# Fitting a nanobody to a STAS-like domain

The target is a STAS-like domain-containing protein from Xanthomonadaceae, and the sequence used here may cover just one domain. The site is a mostly helical surface where hydrophobic side chains lie among arginines and glutamates, next to a short strand.

Target sequence: MNKTYSIEETDLASRASAAALRNEVEDVLRSGHVVLDFKSVLSVSESYADEFFGVLIEHYSIAWVFGRLQVIGTSPEVVRTIRKAIRYRLELAERRRSRDVVLCEVKDAVRQHVAAFA

Starting nanobody: EVQLVESGGGLVQPGGSLRLSCAASGVTSDIYYDGWFRQAPGKGREFVATHYSSRKGSRTNYADSVKGRFTISRDNAGNSVYLQMNSLRAEDTAVYYCLFFDLEDAENVEELHYWGQGTQVTVSS

Predicted complex (target, then binder):
């Protein structure tokens, strides 16, 4: 099933409206493909892009999303905002992974130290 | 213009190994997300293994179904991504696609992400 969403608002800024669109699009993405037509969109805030694309990518993965979702009609400024939202989520996951690796290494060092004295 | 070409697919018996390659040409970015996805007949495209490269280094992520059997790697000089697939099973049968996201330089949606044409992997006795 394919569905096209023609975005009629010129300035996308609200997290609430981003979440509403995301929930609607998400239902279609689970069973089909979506085209988002940004032809009329002049600006997208970082908050909107994060709430729509960032949250989807975190929940489903970047490739699950973009294997089913096509965005068309974007200006370079809108593309840069979408790219930044994707990058932010990937870098956030990197920071969490780096912390987890350090904590795991500390736990392993402590465990080995305790075993050596047992 | 970025182009992705997959290779290394084929027919293999269960328990066998294959190594997939994805050659990327035209890539100039140092910050990117790439990886391997697969699509079995009648199913949607599913995540297999991904690699994120940033200025802080790089990291990998694997689907639970392939952890311990598949390894993603890359050749920095050639902009090539590899998927080493060991202990293959019938359920690994699919068309495997590579994906590339330009997270540094893309200025239009066509430059934001690229898919390859796919390479068939068939695991059958």
């Amino acid at each position: 099933m394919n569905k096209t969403y023609s975005i009629e608002e010129t300035d996308l800024a609200s997290r609430a409206s981003a979440a509403a669109l995301r929930n609607e699009v998400e239902d279609v993405l689970r069973s089909g493909h979506v085209v988002l037509d940004f032809k009329s969109v002049l600006s997208v805030s970082e908050s909107y892009a994060d709430e729509f694309f960032g949250v989807l990518i975190e929940h489903y993965s970047i490739a699950w999303v973009f294997g089913r979702l096509q965005v068309i009609g974007t200006s370079p400024e809108v593309v840069r905002t979408i790219r930044k939202a994707i990058r932010y989520r990937l870098e956030l996951a990197e920071r969490r992974r780096s912390r987890d690796v350090v904590l795991c290494e500390v736990k392993d060092a402590v465990r080995q130290h305790v075993a050596a004295f047992a | 213009e970025v182009q992705l070409v997959e290779s290394g697919g084929g027919l293999v018996q269960p328990g066998g190994s294959l190594r997939l390659s994805c050659a990327a040409s035209g890539v100039t970015s140092d910050i990117y997300y790439d990886g391997w996805f697969r699509q079995a007949p009648g199913k949607g495209r599913e995540f297999v293994a991904t690699h994120y490269s940033s200025r802080k280094g790089s990291r990998t992520n694997y689907a639970d179904s392939v952890k311990g059997r598949f390894t993603i790697s890359r050749d920095n000089a050639g902009n090539s991504v590899y998927l080493q697939m060991n202990s293959l099973r019938a359920e690994d049968t699919a068309v495997y696609y590579c994906l590339f996201f330009d997270l540094e330089d893309a200025e239009n949606v066509e430059e934001l992400h690229y898919w390859g044409q796919g390479t068939q992997v068939t695991v059958s006795s």

All structures and effects on binding described here are computed rather than measured, so they may be mistaken. Residues are numbered sequentially along each chain, without an antibody numbering scheme. Each step mutates the working design, the best nanobody so far, and is judged against it.

## The CDR loops and the helical face

Step 1, Y52K+N108E, is predicted to impair binding and is dropped. In the working design, Tyr52 of CDR2 rests against the target's Leu90 and Glu91 and hydrogen bonds to the latter, while Asn108 of CDR3 grazes target Val79. Lysine may be a poor substitute for that ring, but the variant has no reliable pose to show which mutation matters.

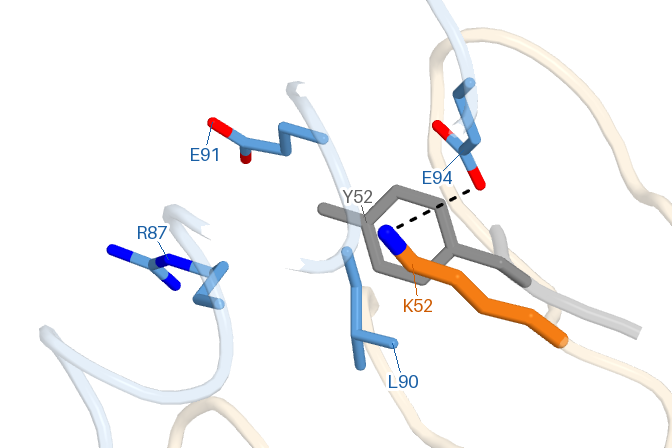
Y52K, with the old side chain in gray, the new one in orange, and target Arg87, Leu90, Glu91 and Glu94 in blue. Here and below, any dashes link polar atoms that lie close in one sampled model; some don't hold up in repeat predictions, and the text doesn't count them.

Step 2 tries I31Y+E104W+E107L+H113I, and predicted binding weakens. Beforehand, Ile31 of CDR1 leans on target Arg87, and the backbone of Glu104 hydrogen bonds to target Arg83. Glu107 and His113 make only glancing contact. Removing acids near an arginine-rich helix could be costly, though the variant cannot be placed with confidence. The starting design stays.

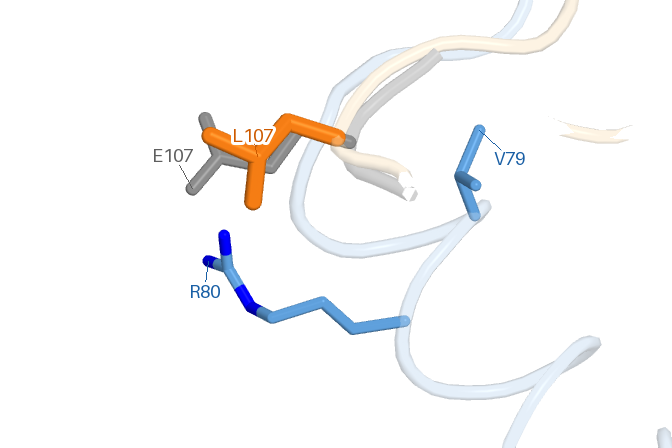
E107L beside the target's Val79 and Arg80.

Step 3, D102N in CDR3, is predicted to improve binding and joins the working design. It removes a negative charge while preserving shape. Both side chains only brush target Arg83, so local contacts do not explain the gain. Further along, the binder's Val109 now meets target Thr74, which suggests that the loop settles differently.

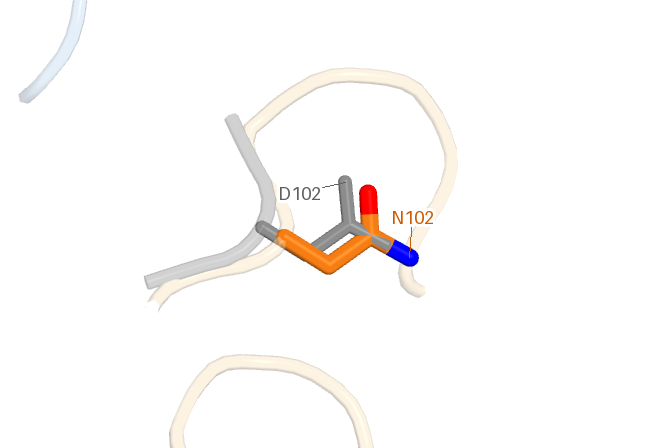
D102N, with no target residue near enough to be drawn.

## In and around the hydrophobic patch

In step 4, I31L+L112F is expected to impair binding and is set aside. Leu112 of CDR3 lies against target Arg83, and the larger phenylalanine also reaches target Val79 and Ile86. The pose shifts, giving the binder's Glu104 a salt bridge to target Arg87. However, Leu31 hardly reaches that arginine, and Tyr52 loses its hold on target Glu91. Gains in one place may be outweighed by losses in another.

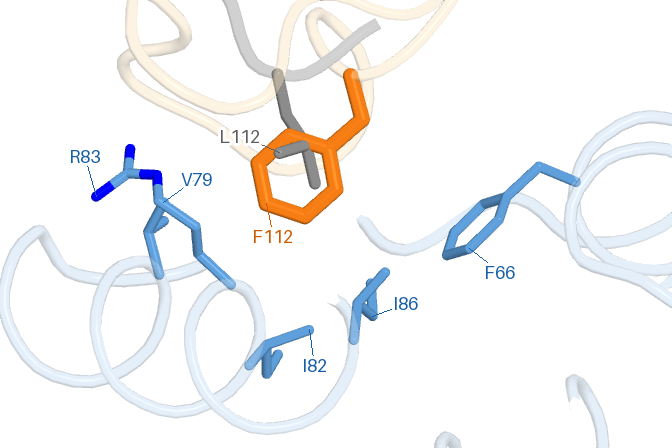
L112F among target Phe66, Val79, Ile82, Arg83 and Ile86.

Step 5 makes Y33F+S54V, which is predicted to impair binding severely. Tyr33 of CDR1 sits against the target's Ile62 and Leu90, while Ser54 of CDR2 skims target Glu91. Each mutation removes a hydroxyl, but no dependable pose emerges to explain so large an effect. Neither is kept.

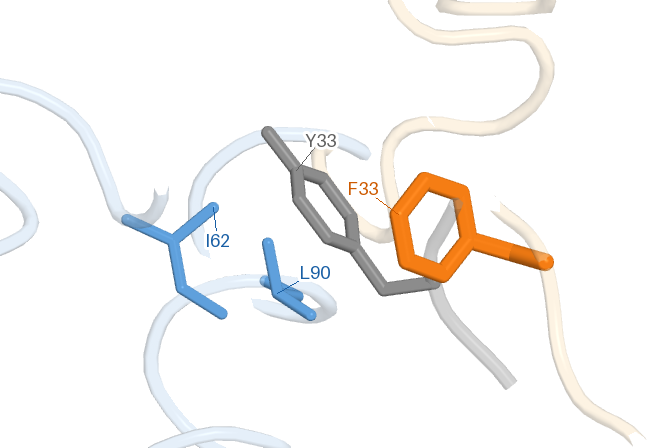
Y33F, with the variant laid onto the earlier pose, beside target Ile62 and Leu90.

With E110S in step 6, modelled binding gets worse, so the glutamate stays. Neither residue at this CDR3 position holds a steady contact with the target, yet the binder's Phe101 loses touch with target Ile86. The effect may be indirect, through loop shape or overall charge.

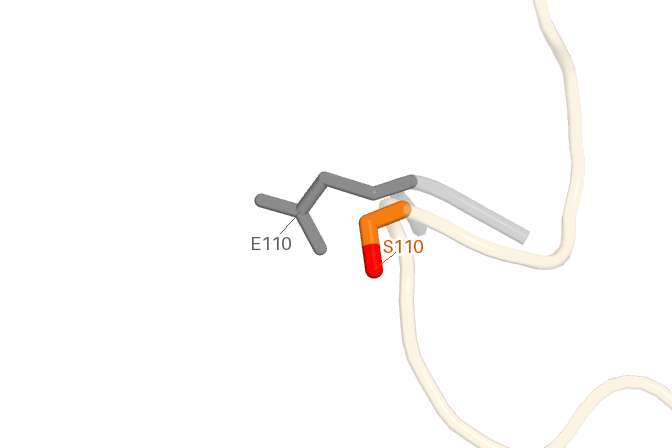
E110S, with no target residue within drawing range.

Step 7, Y33M+K56F, leaves predicted binding about the same and is not adopted. Met33 keeps the contact with target Ile62 and trades target Leu90 for Ala63. In CDR2, Lys56 sits near the target's like-charged Arg95, whereas Phe56 lies against target Arg87 and Glu91. As the pose moves, the binder's Ile31 and Tyr52 lose their contacts with those same partners, so the changes plausibly cancel.

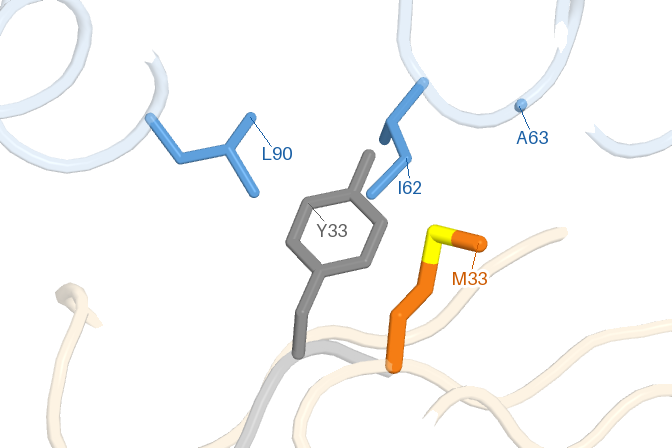
Y33M next to the target's Ile62, Ala63 and Leu90.

Step 8 introduces F101W+N108K, and the prediction is much weaker binding. Phe101 of CDR3 nestles against the target's hydrophobic Ile62, Phe66 and Ile86. Tryptophan might crowd this patch, and Lys108 might be repelled by nearby target arginines. With no trustworthy pose, both remain guesses, and the pair is discarded.

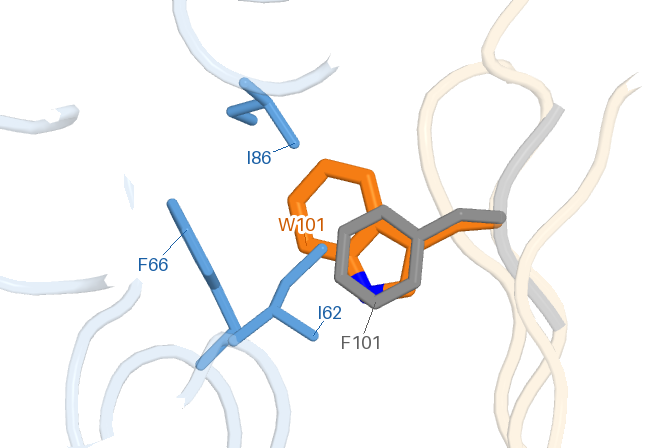
F101W with target Ile62, Phe66 and Ile86.

Step 9 combines R59K+F101L+L103V+N108Q, a set predicted to impair binding. In the working design, Arg59 of CDR2 forms a salt bridge with target Glu94, Phe101 covers the patch, and Leu103 rests on target Ile86 and Arg87. The replacements there keep the general chemistry but have less reach, which may matter. The new pose is uncertain, and the working design is unchanged.

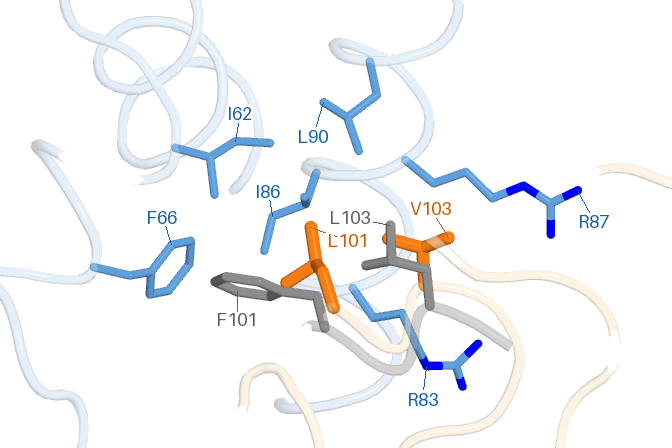
L103V and F101L amid target Ile62, Phe66, Arg83, Ile86, Arg87 and Leu90.

For step 10, I31V+F101Y is computed to impair binding sharply and is rejected. Valine offers target Arg87 less surface than isoleucine does, and tyrosine would bring a hydroxyl into the hydrophobic patch. Burying a polar group without a partner is usually costly, though the complex is too uncertain to confirm that here.

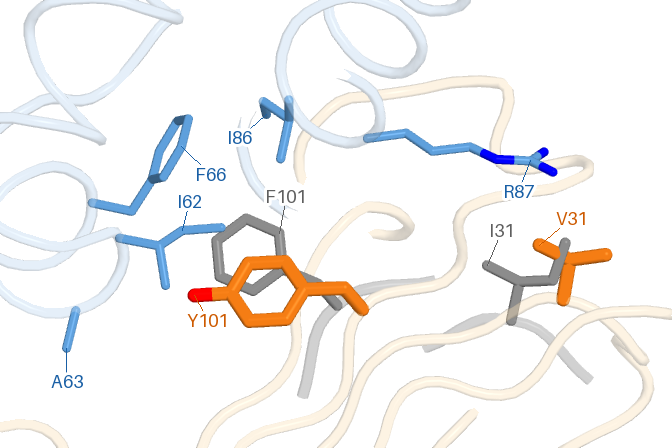
F101Y and I31V with target Ile62, Ala63, Phe66, Ile86 and Arg87.

## The polar rim

Step 11, S54T, makes no clear difference to predicted binding, and serine remains. Ser54 only just reaches target Glu91, and threonine has no lasting contact at all. That faint touch seems to contribute little.

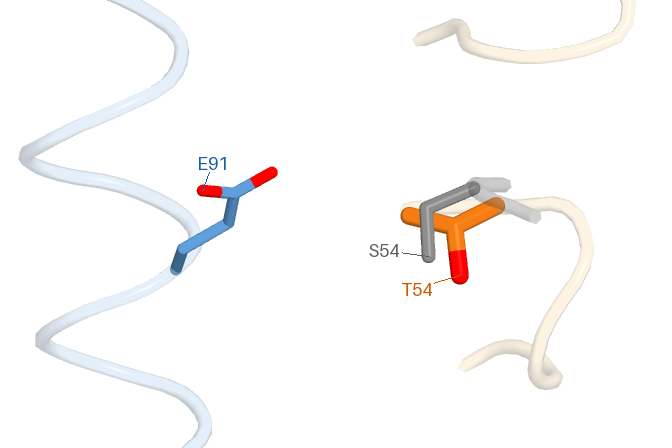
S54T near the target's Glu91.

Step 12 brings A106D+N108G to CDR3, and binding is predicted to improve. Ala106's backbone hydrogen bond to target Arg83 disappears, leaving Asp106 loosely beside target Arg80 and Arg83, while Gly108 grazes target Pro76. The pose shifts so that the backbone of the binder's Asn102 bonds to Arg83 instead, and framework residues Phe37 and Phe47 gain contacts with target Gly67 and Ala63, respectively. Glycine's flexibility or the added negative charge could encourage this seating. Both mutations are carried forward.

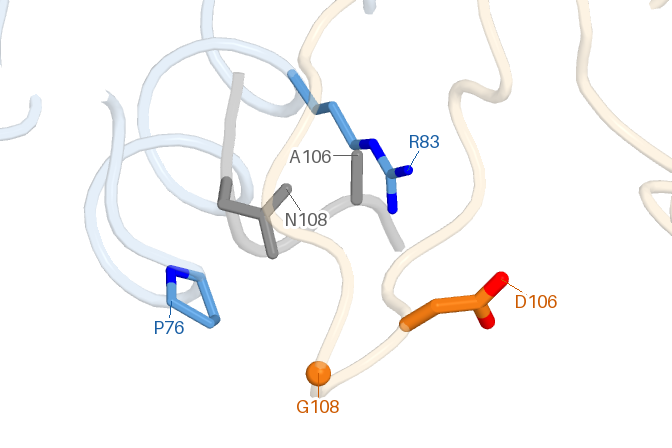
A106D and N108G, with the old binder laid onto the new pose, beside target Pro76 and Arg83.

In step 13, D106V+V109D is predicted to improve binding, and the pair is kept. Position 106 stays in light contact with the same arginines. Val109 by now lies against target Arg83, and Asp109 preserves that contact while adding a salt bridge. The binder's Leu112 also picks up target Ile86. Net charge is unchanged, so the likely lesson is that an acid does more where it can pair directly with an arginine, although neither mutation is tested alone.

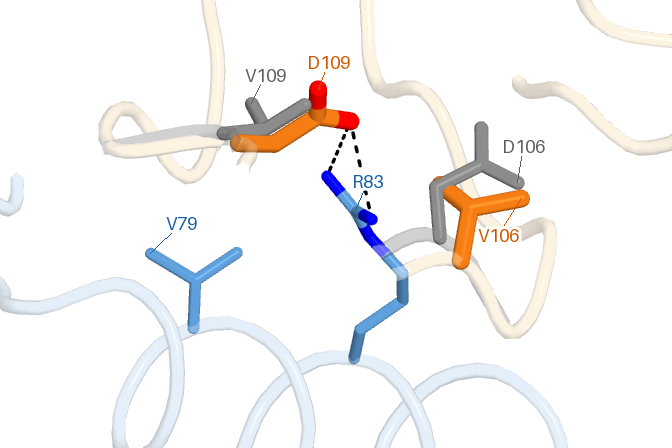
V109D and D106V with the target's Val79 and Arg83.

## Across the helices to the strand

Step 14 tests Y33L+K56P, which is expected to impair binding. Leu33 scarcely reaches target Ile62, where tyrosine sits snugly. Pro56 removes the positive charge near target Arg95 but offers no steady contact, and the binder's Leu103 and Leu112 slip away from target Arg83 and Ile86, respectively. Lost packing may outweigh any relief from repulsion, and the pair is left behind.

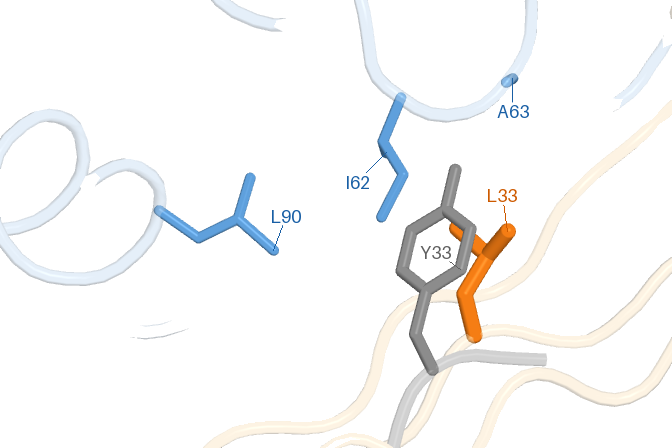
Y33L alongside target Ile62, Ala63 and Leu90.

Step 15, Y52K+N102Y+L103D+G108N, brings a large drop in predicted binding and is discarded. Tyr52 lies against target Leu90 and Glu94, whereas Lys52 finds no stable partner. Leu103 contacts target Arg83 and Ile86 and hydrogen bonds through its backbone to target Arg87, which Asp103 merely brushes. Tyr102 keeps the backbone bond to Arg83 but not the packing, and Asn108 stays peripheral. Putting charges where side chains cover hydrophobic surface is a plausible cause.

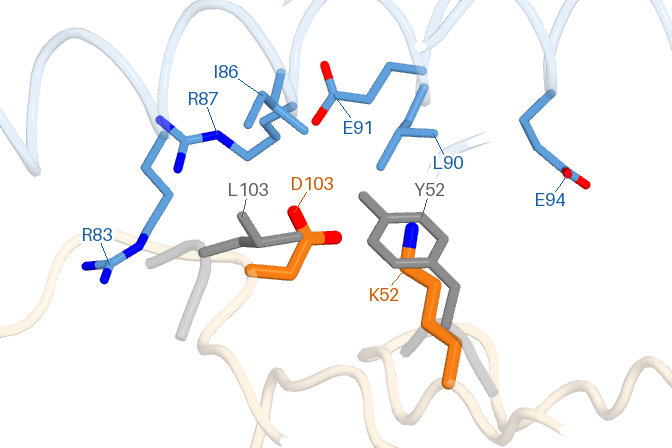
L103D and Y52K facing target Arg83, Ile86, Arg87, Leu90, Glu91 and Glu94.

Step 16 makes I31F+Y52L+F101V+H113Q, which is predicted to improve binding and becomes the working design. Phe31 retains target Arg87 and extends to Glu91. The smaller Leu52 and Val101 keep target Leu90 and Phe66, respectively, while giving up Glu94 and Ile86. His113 already hydrogen bonds to the backbone of target Val71, and Gln113 adds the backbone of target Leu69. An amide can both donate and accept hydrogen bonds, which suits an exposed strand edge, but the gain belongs to the set as a whole.

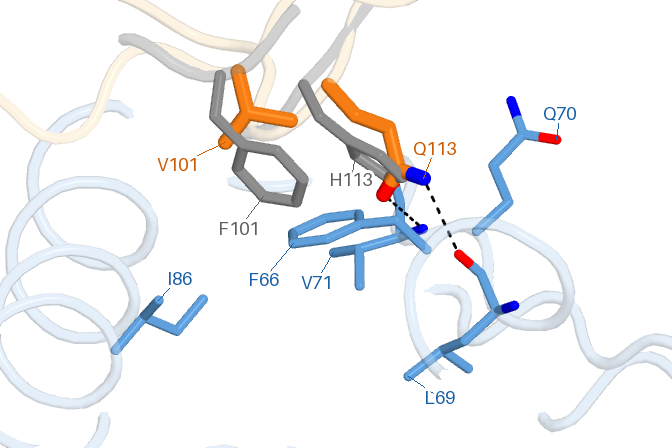
H113Q and F101V with target Phe66, Leu69, Gln70, Val71 and Ile86.

In step 17, L112V is predicted to impair binding greatly, so leucine stays. Leu112 tucks against the target's Phe66, Val71 and Ile82, while valine makes no steady contact. The pose shifts, and the binder loses Leu52's contact with target Leu90, Asn102's packing against target Arg83 and Asp105's salt bridge to target Arg80. Valine appears too short to reach a cluster that helps position the whole nanobody.

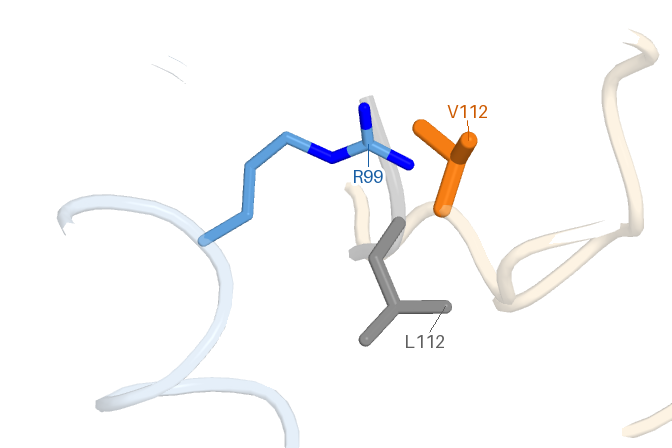
L112V, with the old binder laid onto the new pose, near target Arg99.

## The whole interface

The best design is the one from step 16, predicted to bind far better than the start and modelled with a confident interface. Relative to the starting nanobody, it carries I31F+Y52L+F101V+D102N+A106V+N108G+V109D+H113Q.

Final sequence: EVQLVESGGGLVQPGGSLRLSCAASGVTSDFYYDGWFRQAPGKGREFVATHLSSRKGSRTNYADSVKGRFTISRDNAGNSVYLQMNSLRAEDTAVYYCLFVNLEDVEGDEELQYWGQGTQVTVSS

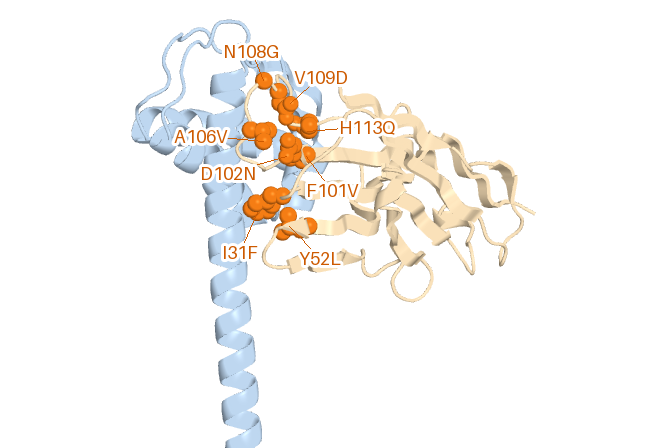
The final complex, with the target in pale blue, the binder in pale orange and side chains that differ from the start as orange spheres.

## What this target wants

The predictions favor well-fitted hydrophobic side chains at the center. The clearest case is the binder's Leu112 against target Phe66, Val71 and Ile82. Around it, Val101 meets target Phe66, Leu103 covers target Ile86, and Leu52 covers target Leu90. The binder's aromatic Tyr33, Phe37 and Phe47 lie over the target's Ile62, Ala63 and Gly67, while Phe31 rests on target Arg87 and Glu91.

At the rim, they favor acids that reach arginines: Asp109 for target Arg83, and Asp105 and Glu107 for target Arg80. The binder's backbone at 102 and 103 hydrogen bonds to target Arg83 and Arg87, and an amide at 113 suits the target's strand.

The predictions argue most directly against shortening Leu112 or swapping Glu110 for serine. Charges at 52 or 103, larger rings at 101 and replacements for Tyr33 also look unpromising, though that evidence comes only from combined mutations.